Substitutions in a nanobody against a putative quinol monooxygenase

The target was a putative quinol monooxygenase from an unclassified Rhizobium.

Target sequence: MLMVTGTVRLMDGDATAFAADLDSLASAARGRPGNLFFSAEVHDGDVAGFCVVELWRDQPSLSGHLAARDTADFIKRWGEKMIADIRKYDVVNERMLIDRQD

Starting nanobody, numbered sequentially along the chain: QVQLQESGGGLVQPGGSLRLSCAASGSLINGNVMGWYRQAPGKQRELVAAIRRDGKRKYADSVKGRFTISRDNAKNTVYLQMNSLKPEDTAVYYCTAQDVEYFLQYWGQGTQVTVSS

This is the structural model for those sequences.
């Protein structure tokens, strides 16, 4: 299972259009094979800055999302106008938040 | 791959000036945004200024008119000229460099700036 998390912040351009396109991409990603979770939310009061958290079943599922036309279109439109720091992690040993006593 | 080395921090009186510089080693010439973040004790790290390879600049509202970001692409170096410094500018300042192709920021270790009477 892969966790993808980080931040994106618009440096230049229409912040409202950026937010709308990111929301559309997040909505499409939630419908993709192997997506387990996708959230992109305004970070720390910055209307053009977002925290992204994603869970993907496996690398082929994530790679399919990264290769998708809508993802490529988003990157083409916004990629050089934004500051992004997004990292991928292998996650293992999923457990309940609260350990049982018995 | 990419290492960032900050310099120019220190202690300065209110109203004073400092110039931060950050040299990057590695392949940062193409497509990169360079910038500065700062973190005061007990606060979240915040963007101070960023500059694209083409010279387009962005500033936090709190530093507009007082700070100027510039870069020397031949030296892979970014500068932050900080004028009219206030006690509120006291923080650790971090250099950053963006790799657009990989959606990754590289971070320096930080340099302390202290503005105090």
């Amino acid at each position: 299972m892969l966790m993808v998390t980080g931040t994106v912040r618009l440096m230049d351009g229409d912040a409202t259009a950026f937010a709308a396109d990111l929301d559309s991409l997040a909505s499409a990603a939630r419908g993709r094979p192997g997506n387990l979770f996708f959230s992109a939310e305004v970070h720390d009061g910055d209307v053009a800055g977002f925290c992204v958290v994603e869970l993907w079943r496996d690398q082929p599922s994530l790679s399919g999302h990264l290769a998708a036309r809508d993802t490529a279109d988003f990157i083409k439109r916004w990629g050089e106008k934004m500051i992004a720091d997004i990292r991928k992690y292998d996650v293992v040993n999923e457990r309940m938040l609260i350990d049982r006593q018995d | 791959q990419v290492q960032l080395q900050e310099s120019g921090g220190g202690l300065v009186q209110p109203g004073g000036s400092l110039r931060l510089s950050c040299a990057a080693s590695g392949s940062l010439i193409n497509g990169n945004v360079m910038g500065w973040y700062r973190q005061a004790p007990g606060k979240q790290r915040e963007l101070v200024a960023a500059i694209r390879r083409d010279g387009k600049r962005k500033y936090a509202d709190s530093v507009k008119g007082r700070f100027t970001i510039s870069r020397d692409n031949a030296k892979n170096t970014v500068y932050l000229q900080m004028n009219s410094l206030k006690p509120e500018d006291t923080a650790v300042y971090y250099c950053t460099a963006q790799d657009v192709e990989y959606f990754l920021q590289y971070w320096g270790q930080g340099t302390q700036v202290t503005v105090s009477s």

All structures here were computed, and every statement about binding is a prediction drawn from them, not a measurement.

The R57->L, F103->I, L104->T, Q105->K variant was predicted to lose much of its affinity relative to the starting design, the initial reference. It could not be placed reliably on the target. In the reference, CDR3 ran along a target strand: F103 rested against target I75, M82 and A84, and residues 103 to 105 hydrogen-bonded to target A84, I86 and R87. Changing that whole stretch may have disturbed the pairing.

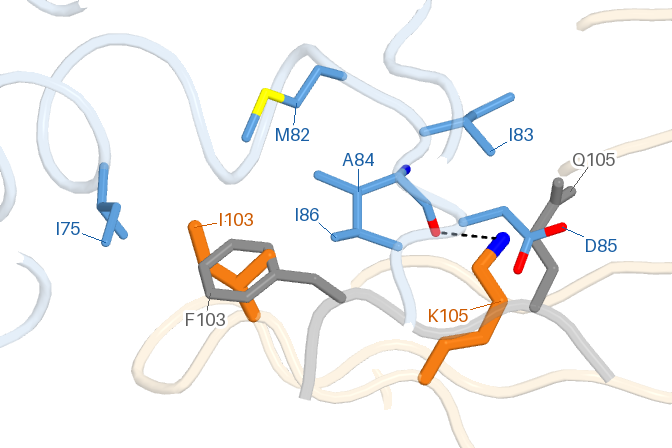
F103->I and Q105->K near target I75 and M82 to I86, with old side chains gray, new ones orange and target residues blue. Only one of the repeated predictions is pictured each time, with dashes for its possible hydrogen bonds; the text goes by what most predictions agree on, which may be fewer bonds.

Modeling suggested that, upon R52->Y, Y102->W, F103->V and L104->Q, the binder lost affinity sharply. No dependable complex emerged. R52 in CDR2 had lain against target M11 and formed a salt bridge with target D12, which uncharged tyrosine cannot do, though the CDR3 substitutions could also have been responsible.

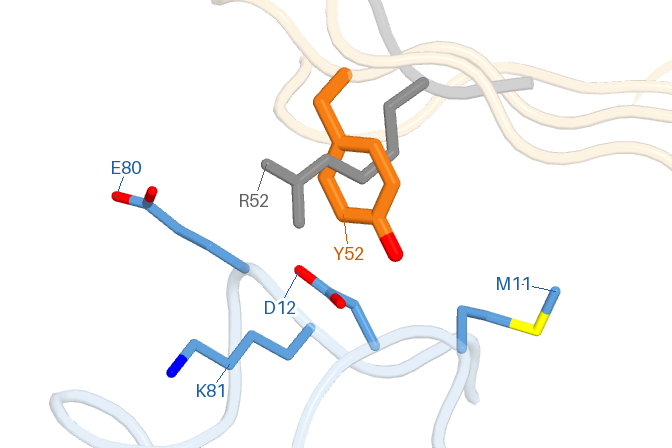
R52->Y with target M11, D12, E80 and K81.

My read on A50->S, R57->K, F103->T and Q105->E: probably a large loss in predicted affinity. The binding mode became uncertain. A50 and F103 had both met nonpolar target side chains, M11 in the case of A50, and small hydroxyl-bearing replacements may have suited those surfaces less well.

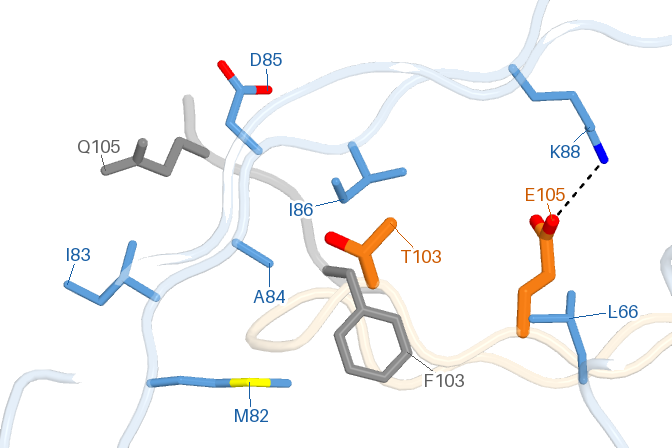
F103->T and Q105->E with target L66, M82 to I86 and K88.

With A50->P, K56->L, V100->L and F103->E, predicted affinity stayed put, and the reference stood. P50 touched target I83 as well as M11, L56 gave up the salt bridge to target D12, and E103 only grazed target I75. The binder shifted, losing backbone hydrogen bonds to target L10 and A84 but bringing framework Y37 and R45 to target D85. These new contacts may have offset the losses, so F103 appeared dispensable in another pose.

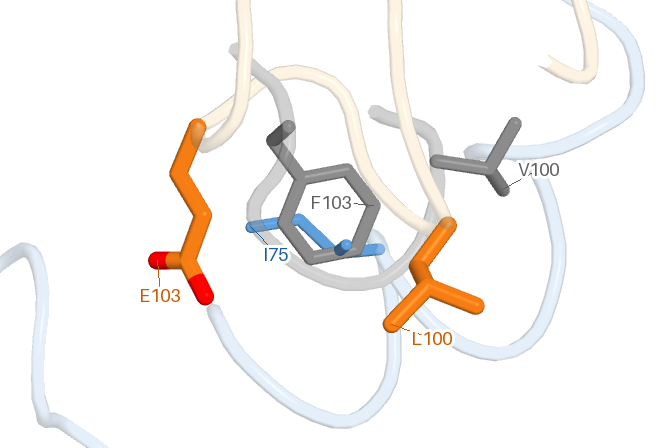
F103->E and V100->L near target I75, with the old binder laid onto the new pose.

Once I51->Y, R52->E, Y102->W and F103->N were introduced, the binder was expected to bind far more loosely. It found no convincing placement. Glutamate at 52 put a negative charge where arginine had paired with target D12, a plausible source of repulsion, although the loss of the F103 ring could also have mattered.

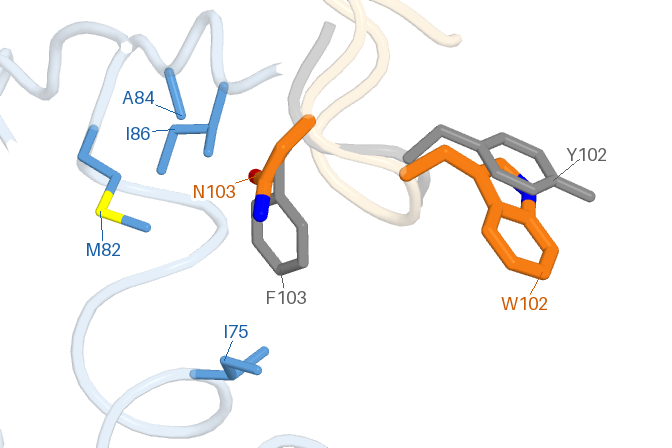
F103->N and Y102->W with target I75, M82, A84 and I86, the variant laid onto the earlier pose.

Predicted affinity after E101->R and L104->I: improved. This variant became the reference. Neither residue at 101 held a steady contact. I104 stayed against target R87 but lacked the backbone hydrogen bond from L104 to target A84, while binder Q98 gained one to the backbone of target M82. These small changes did not clearly explain the gain.

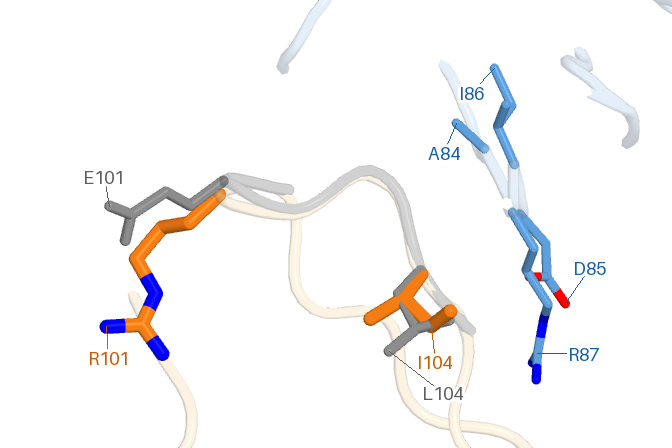
L104->I and E101->R with target A84, D85, I86 and R87.

The K58->L, F103->G, I104->L, Q105->N variant was predicted to match the reference and was not kept. In CDR2, L58 lay against target R9 and M11, without lysine's hydrogen bond to the target L10 backbone. Residues 103 and 104 left the surface, and N105 bonded to the backbone of target A84. The pose shifted and framework Y37 reached target I83 and D85, perhaps again compensating for CDR3.

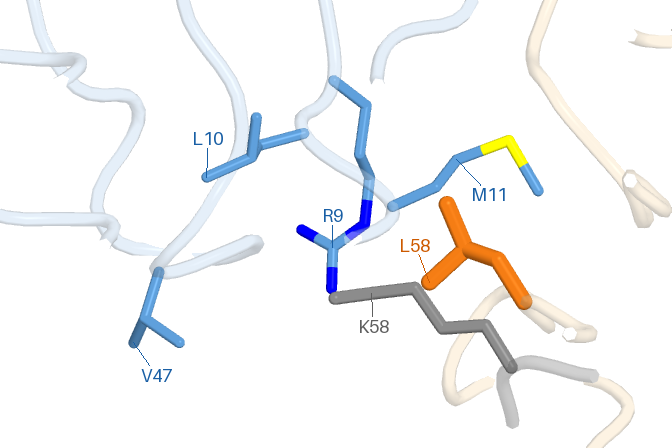
K58->L with target R9, L10, M11 and V47.

Modeling suggested that, upon A50->L, R57->V, K58->F and Q105->R, the binder lost a great deal of affinity. Its position was unresolved. A50 and K58 had both touched target M11, so larger groups may have crowded it. Arginine at 105 also put positive charge where glutamine had bonded to target R87.

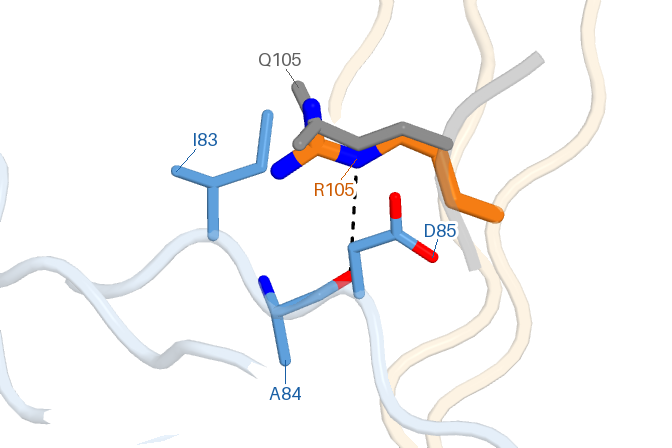
Q105->R with target I83, A84 and D85.

My read on N30->G, R52->Q, K58->E and I104->M: probably a loss in predicted affinity. Q52 still touched target M11 but lost arginine's salt bridge to target D12 and its hydrogen bond to the target E80 backbone. E58 traded its contacts with target L10 and M11 for a salt bridge to target R9, and M104 restored the backbone bond to target A84. The new bonds apparently did not repay the CDR2 losses.

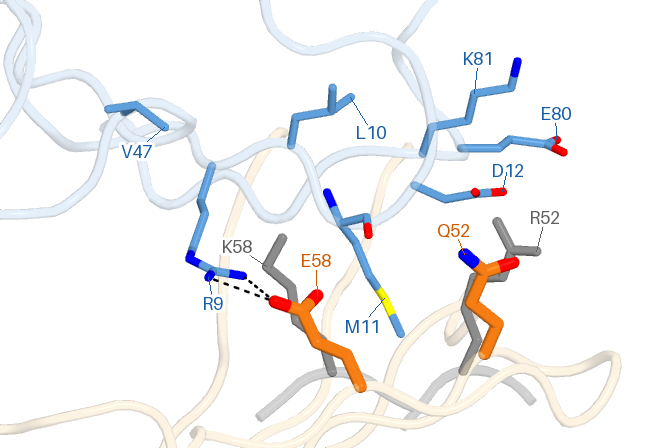
K58->E and R52->Q with target R9 to D12, V47, E80 and K81.

With N30->D and I51->M, predicted affinity hardly moved, and the reference was retained. Position 30 in CDR1 lost a faint contact with target E80, and methionine at 51 only brushed target M11, as isoleucine had. Both seemed peripheral.

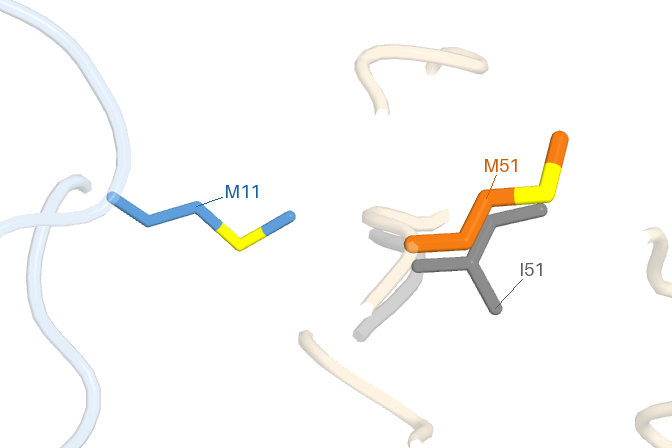
I51->M beside target M11.

Once R57->K, Q98->Y, F103->N and Q105->L were in place, the binder was expected to bind much more loosely. Modeling gave no trustworthy complex. Q98 had lain over target I83 and hydrogen-bonded to the backbone of target M82 and A84. A rigid tyrosine was unlikely to reproduce that amide's geometry, though the contacts at 103 and 105 were also at stake.

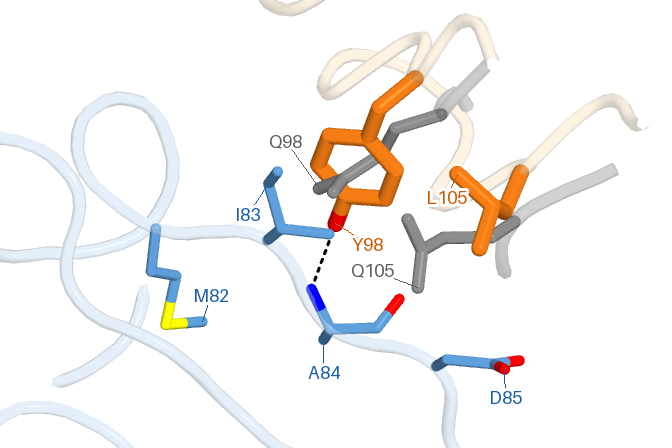
Q98->Y and Q105->L with target M82, I83, A84 and D85.

Predicted affinity after D99->N, Y102->L, I104->L and Q105->D: improved. The variant became the reference, with leucine back at 104. The binder moved: residues 102, 104 and 105 had no lasting target contact, and F103 withdrew from target I75 and M82. Instead, Y37 settled against target I83 and D85, and R45 formed a salt bridge with target D85. N99 skimmed target G79 and E80, where removing a negative charge may have helped. Similar framework contacts had appeared in neutral variants, so they were probably only part of the gain.

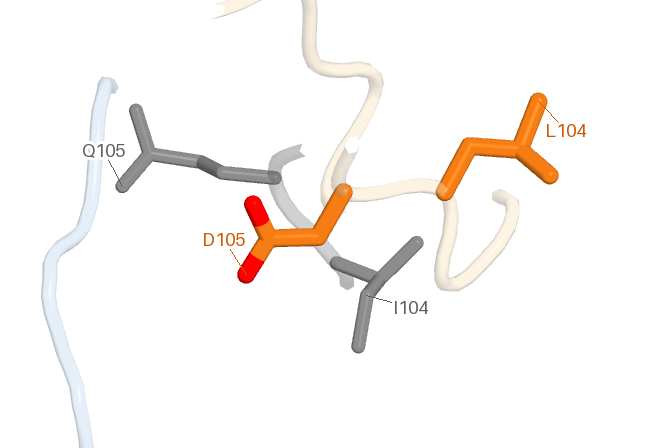
Q105->D and I104->L, with the old binder laid onto the new pose and no target residue close enough to draw.

The G31->F, N32->S, K58->L, V100->W variant was predicted to gain affinity and became the reference. W100 kept valine's backbone hydrogen bond to target G79 and its contacts with target G79 and M82, and its larger ring also reached target A84. S32 rested against target E80 instead of bonding to its backbone, and binder N99 gained a hydrogen bond to that glutamate. L58 still covered target R9 and M11 but gave up a salt bridge to target D46, while F31 made no steady contact. Broader nonpolar coverage by tryptophan was a plausible contributor, though not isolated.

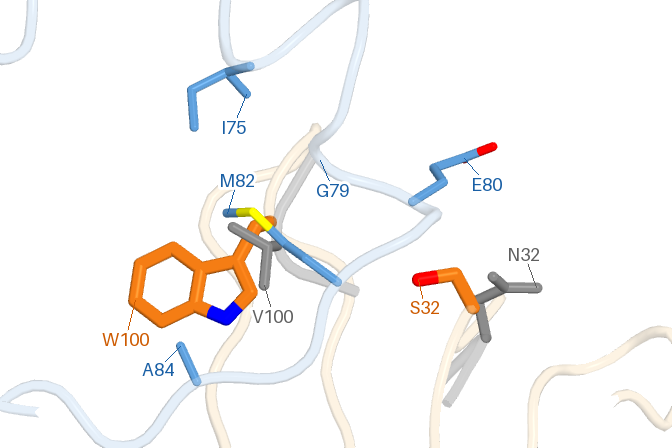
V100->W and N32->S with target I75, G79, E80, M82 and A84.

Modeling suggested that, upon G35->M, L58->M, Q98->Y and N99->T, the binder lost affinity heavily. No pose was credible. Both G35 and Q98 had been near target I83, where added bulk may not have fitted, and threonine removed the N99 amide that had bonded to target E80.

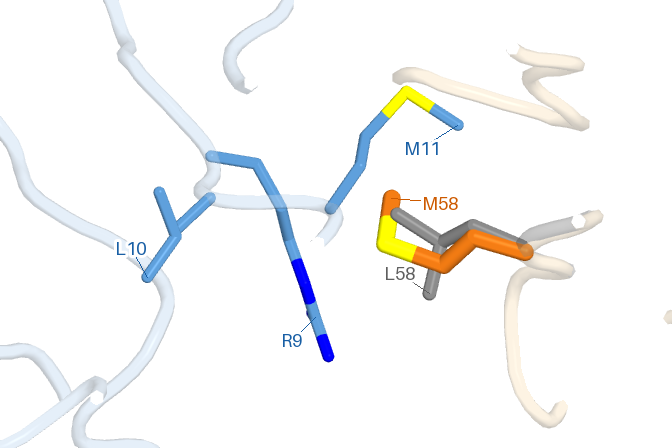
L58->M with target R9, L10 and M11, the variant laid onto the earlier pose.

My read on I29->S and R101->A: probably no real difference in predicted affinity. The reference stayed. Position 29 was off the interface throughout. R101 had spanned target K76, G79 and E80, whereas alanine reached only G79. Binder S32 gained a hydrogen bond to the target E80 backbone, while N99 lay less closely against that residue. The long side chain at 101 therefore seemed optional in this pose.

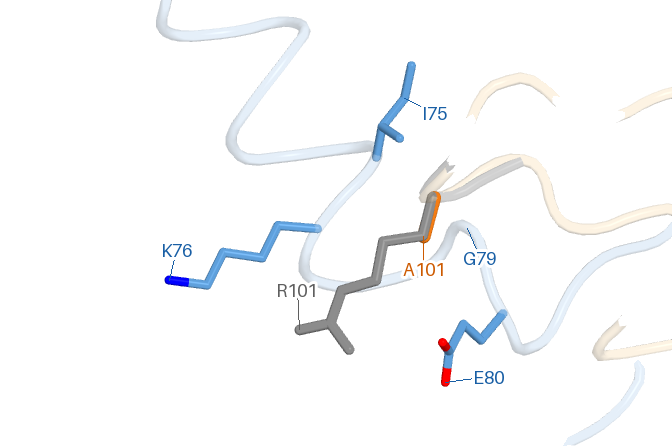
R101->A with target I75, K76, G79 and E80.

With S32->A, I51->W, L58->Q and Q98->F, predicted affinity fell steeply. The binder could not be docked with any certainty. Phenylalanine had no side-chain group to replace the hydrogen bond from Q98 to target A84, and Q58 put a polar group beside target M11. Every variant with an aromatic residue at 98 or 51 had fared badly, always alongside other substitutions.

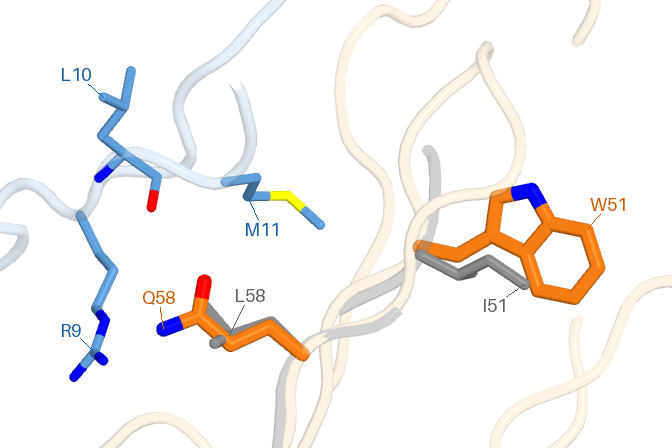
L58->Q and I51->W with target R9, L10 and M11, the variant laid onto the earlier pose.

Once R52->Y, L58->I, R101->I and F103->I were made, the binder was expected to bind far more loosely. Its placement was again unreliable. F103 had only grazed target L66 and I75, and R101 had proved replaceable by alanine, so the lost salt bridge from R52 to target D12 was the likeliest cause, though not a proven one.

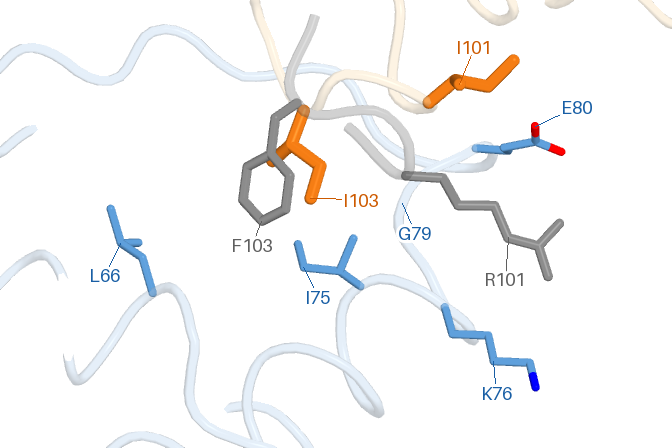
R101->I and F103->I with target L66, I75, K76, G79 and E80, the variant laid onto the earlier pose.

The best design overall carried G31->F, N32->S, K58->L, D99->N, V100->W, E101->R, Y102->L and Q105->D. Its modeled interface was confident, and its predicted binding was far better than that of the starting design.

Final sequence: QVQLQESGGGLVQPGGSLRLSCAASGSLINFSVMGWYRQAPGKQRELVAAIRRDGKRLYADSVKGRFTISRDNAKNTVYLQMNSLKPEDTAVYYCTAQNWRLFLDYWGQGTQVTVSS

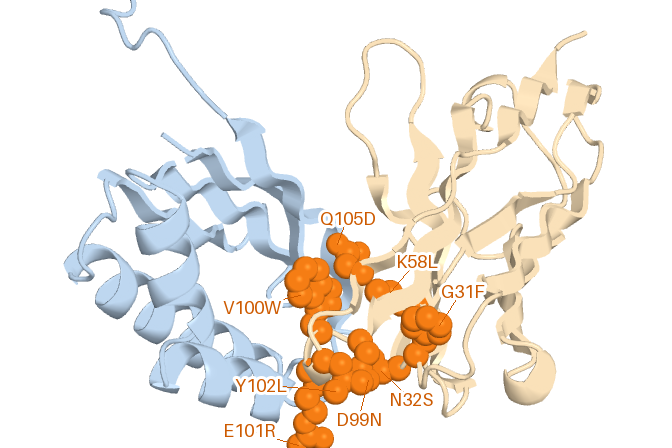
The whole final complex, with the target pale blue, the binder pale orange and side chains that differ from the start as orange spheres.

The predictions favored a binder that covered target R9 to D12 and the loop and strand from target G79 to D85. Around target M11 and I83 they favored modest nonpolar side chains, as in binder V33, L47, A50 and L58. Target D12 was met by positive charge from R52 and K56; every variant that replaced R52 did worse, whereas one lacking K56 held level. Along the strand, the favored set was an amide at 98 for the target A84 backbone, another at 99 for target E80, a large ring at 100 over target M82 and A84, and framework Y37, R45 and W107 around target D85.

The predictions argued against losing arginine at 52, aromatics at 51 or 98, and added bulk at 35. Position 103 tolerated glutamate or glycine in shifted poses, but every variant with a beta-branched residue or asparagine there did poorly. At 105, the short asparagine and aspartate were tolerated, while lysine, arginine, glutamate and leucine appeared only in poor variants. Since substitutions always came in groups, these preferences remained inferences.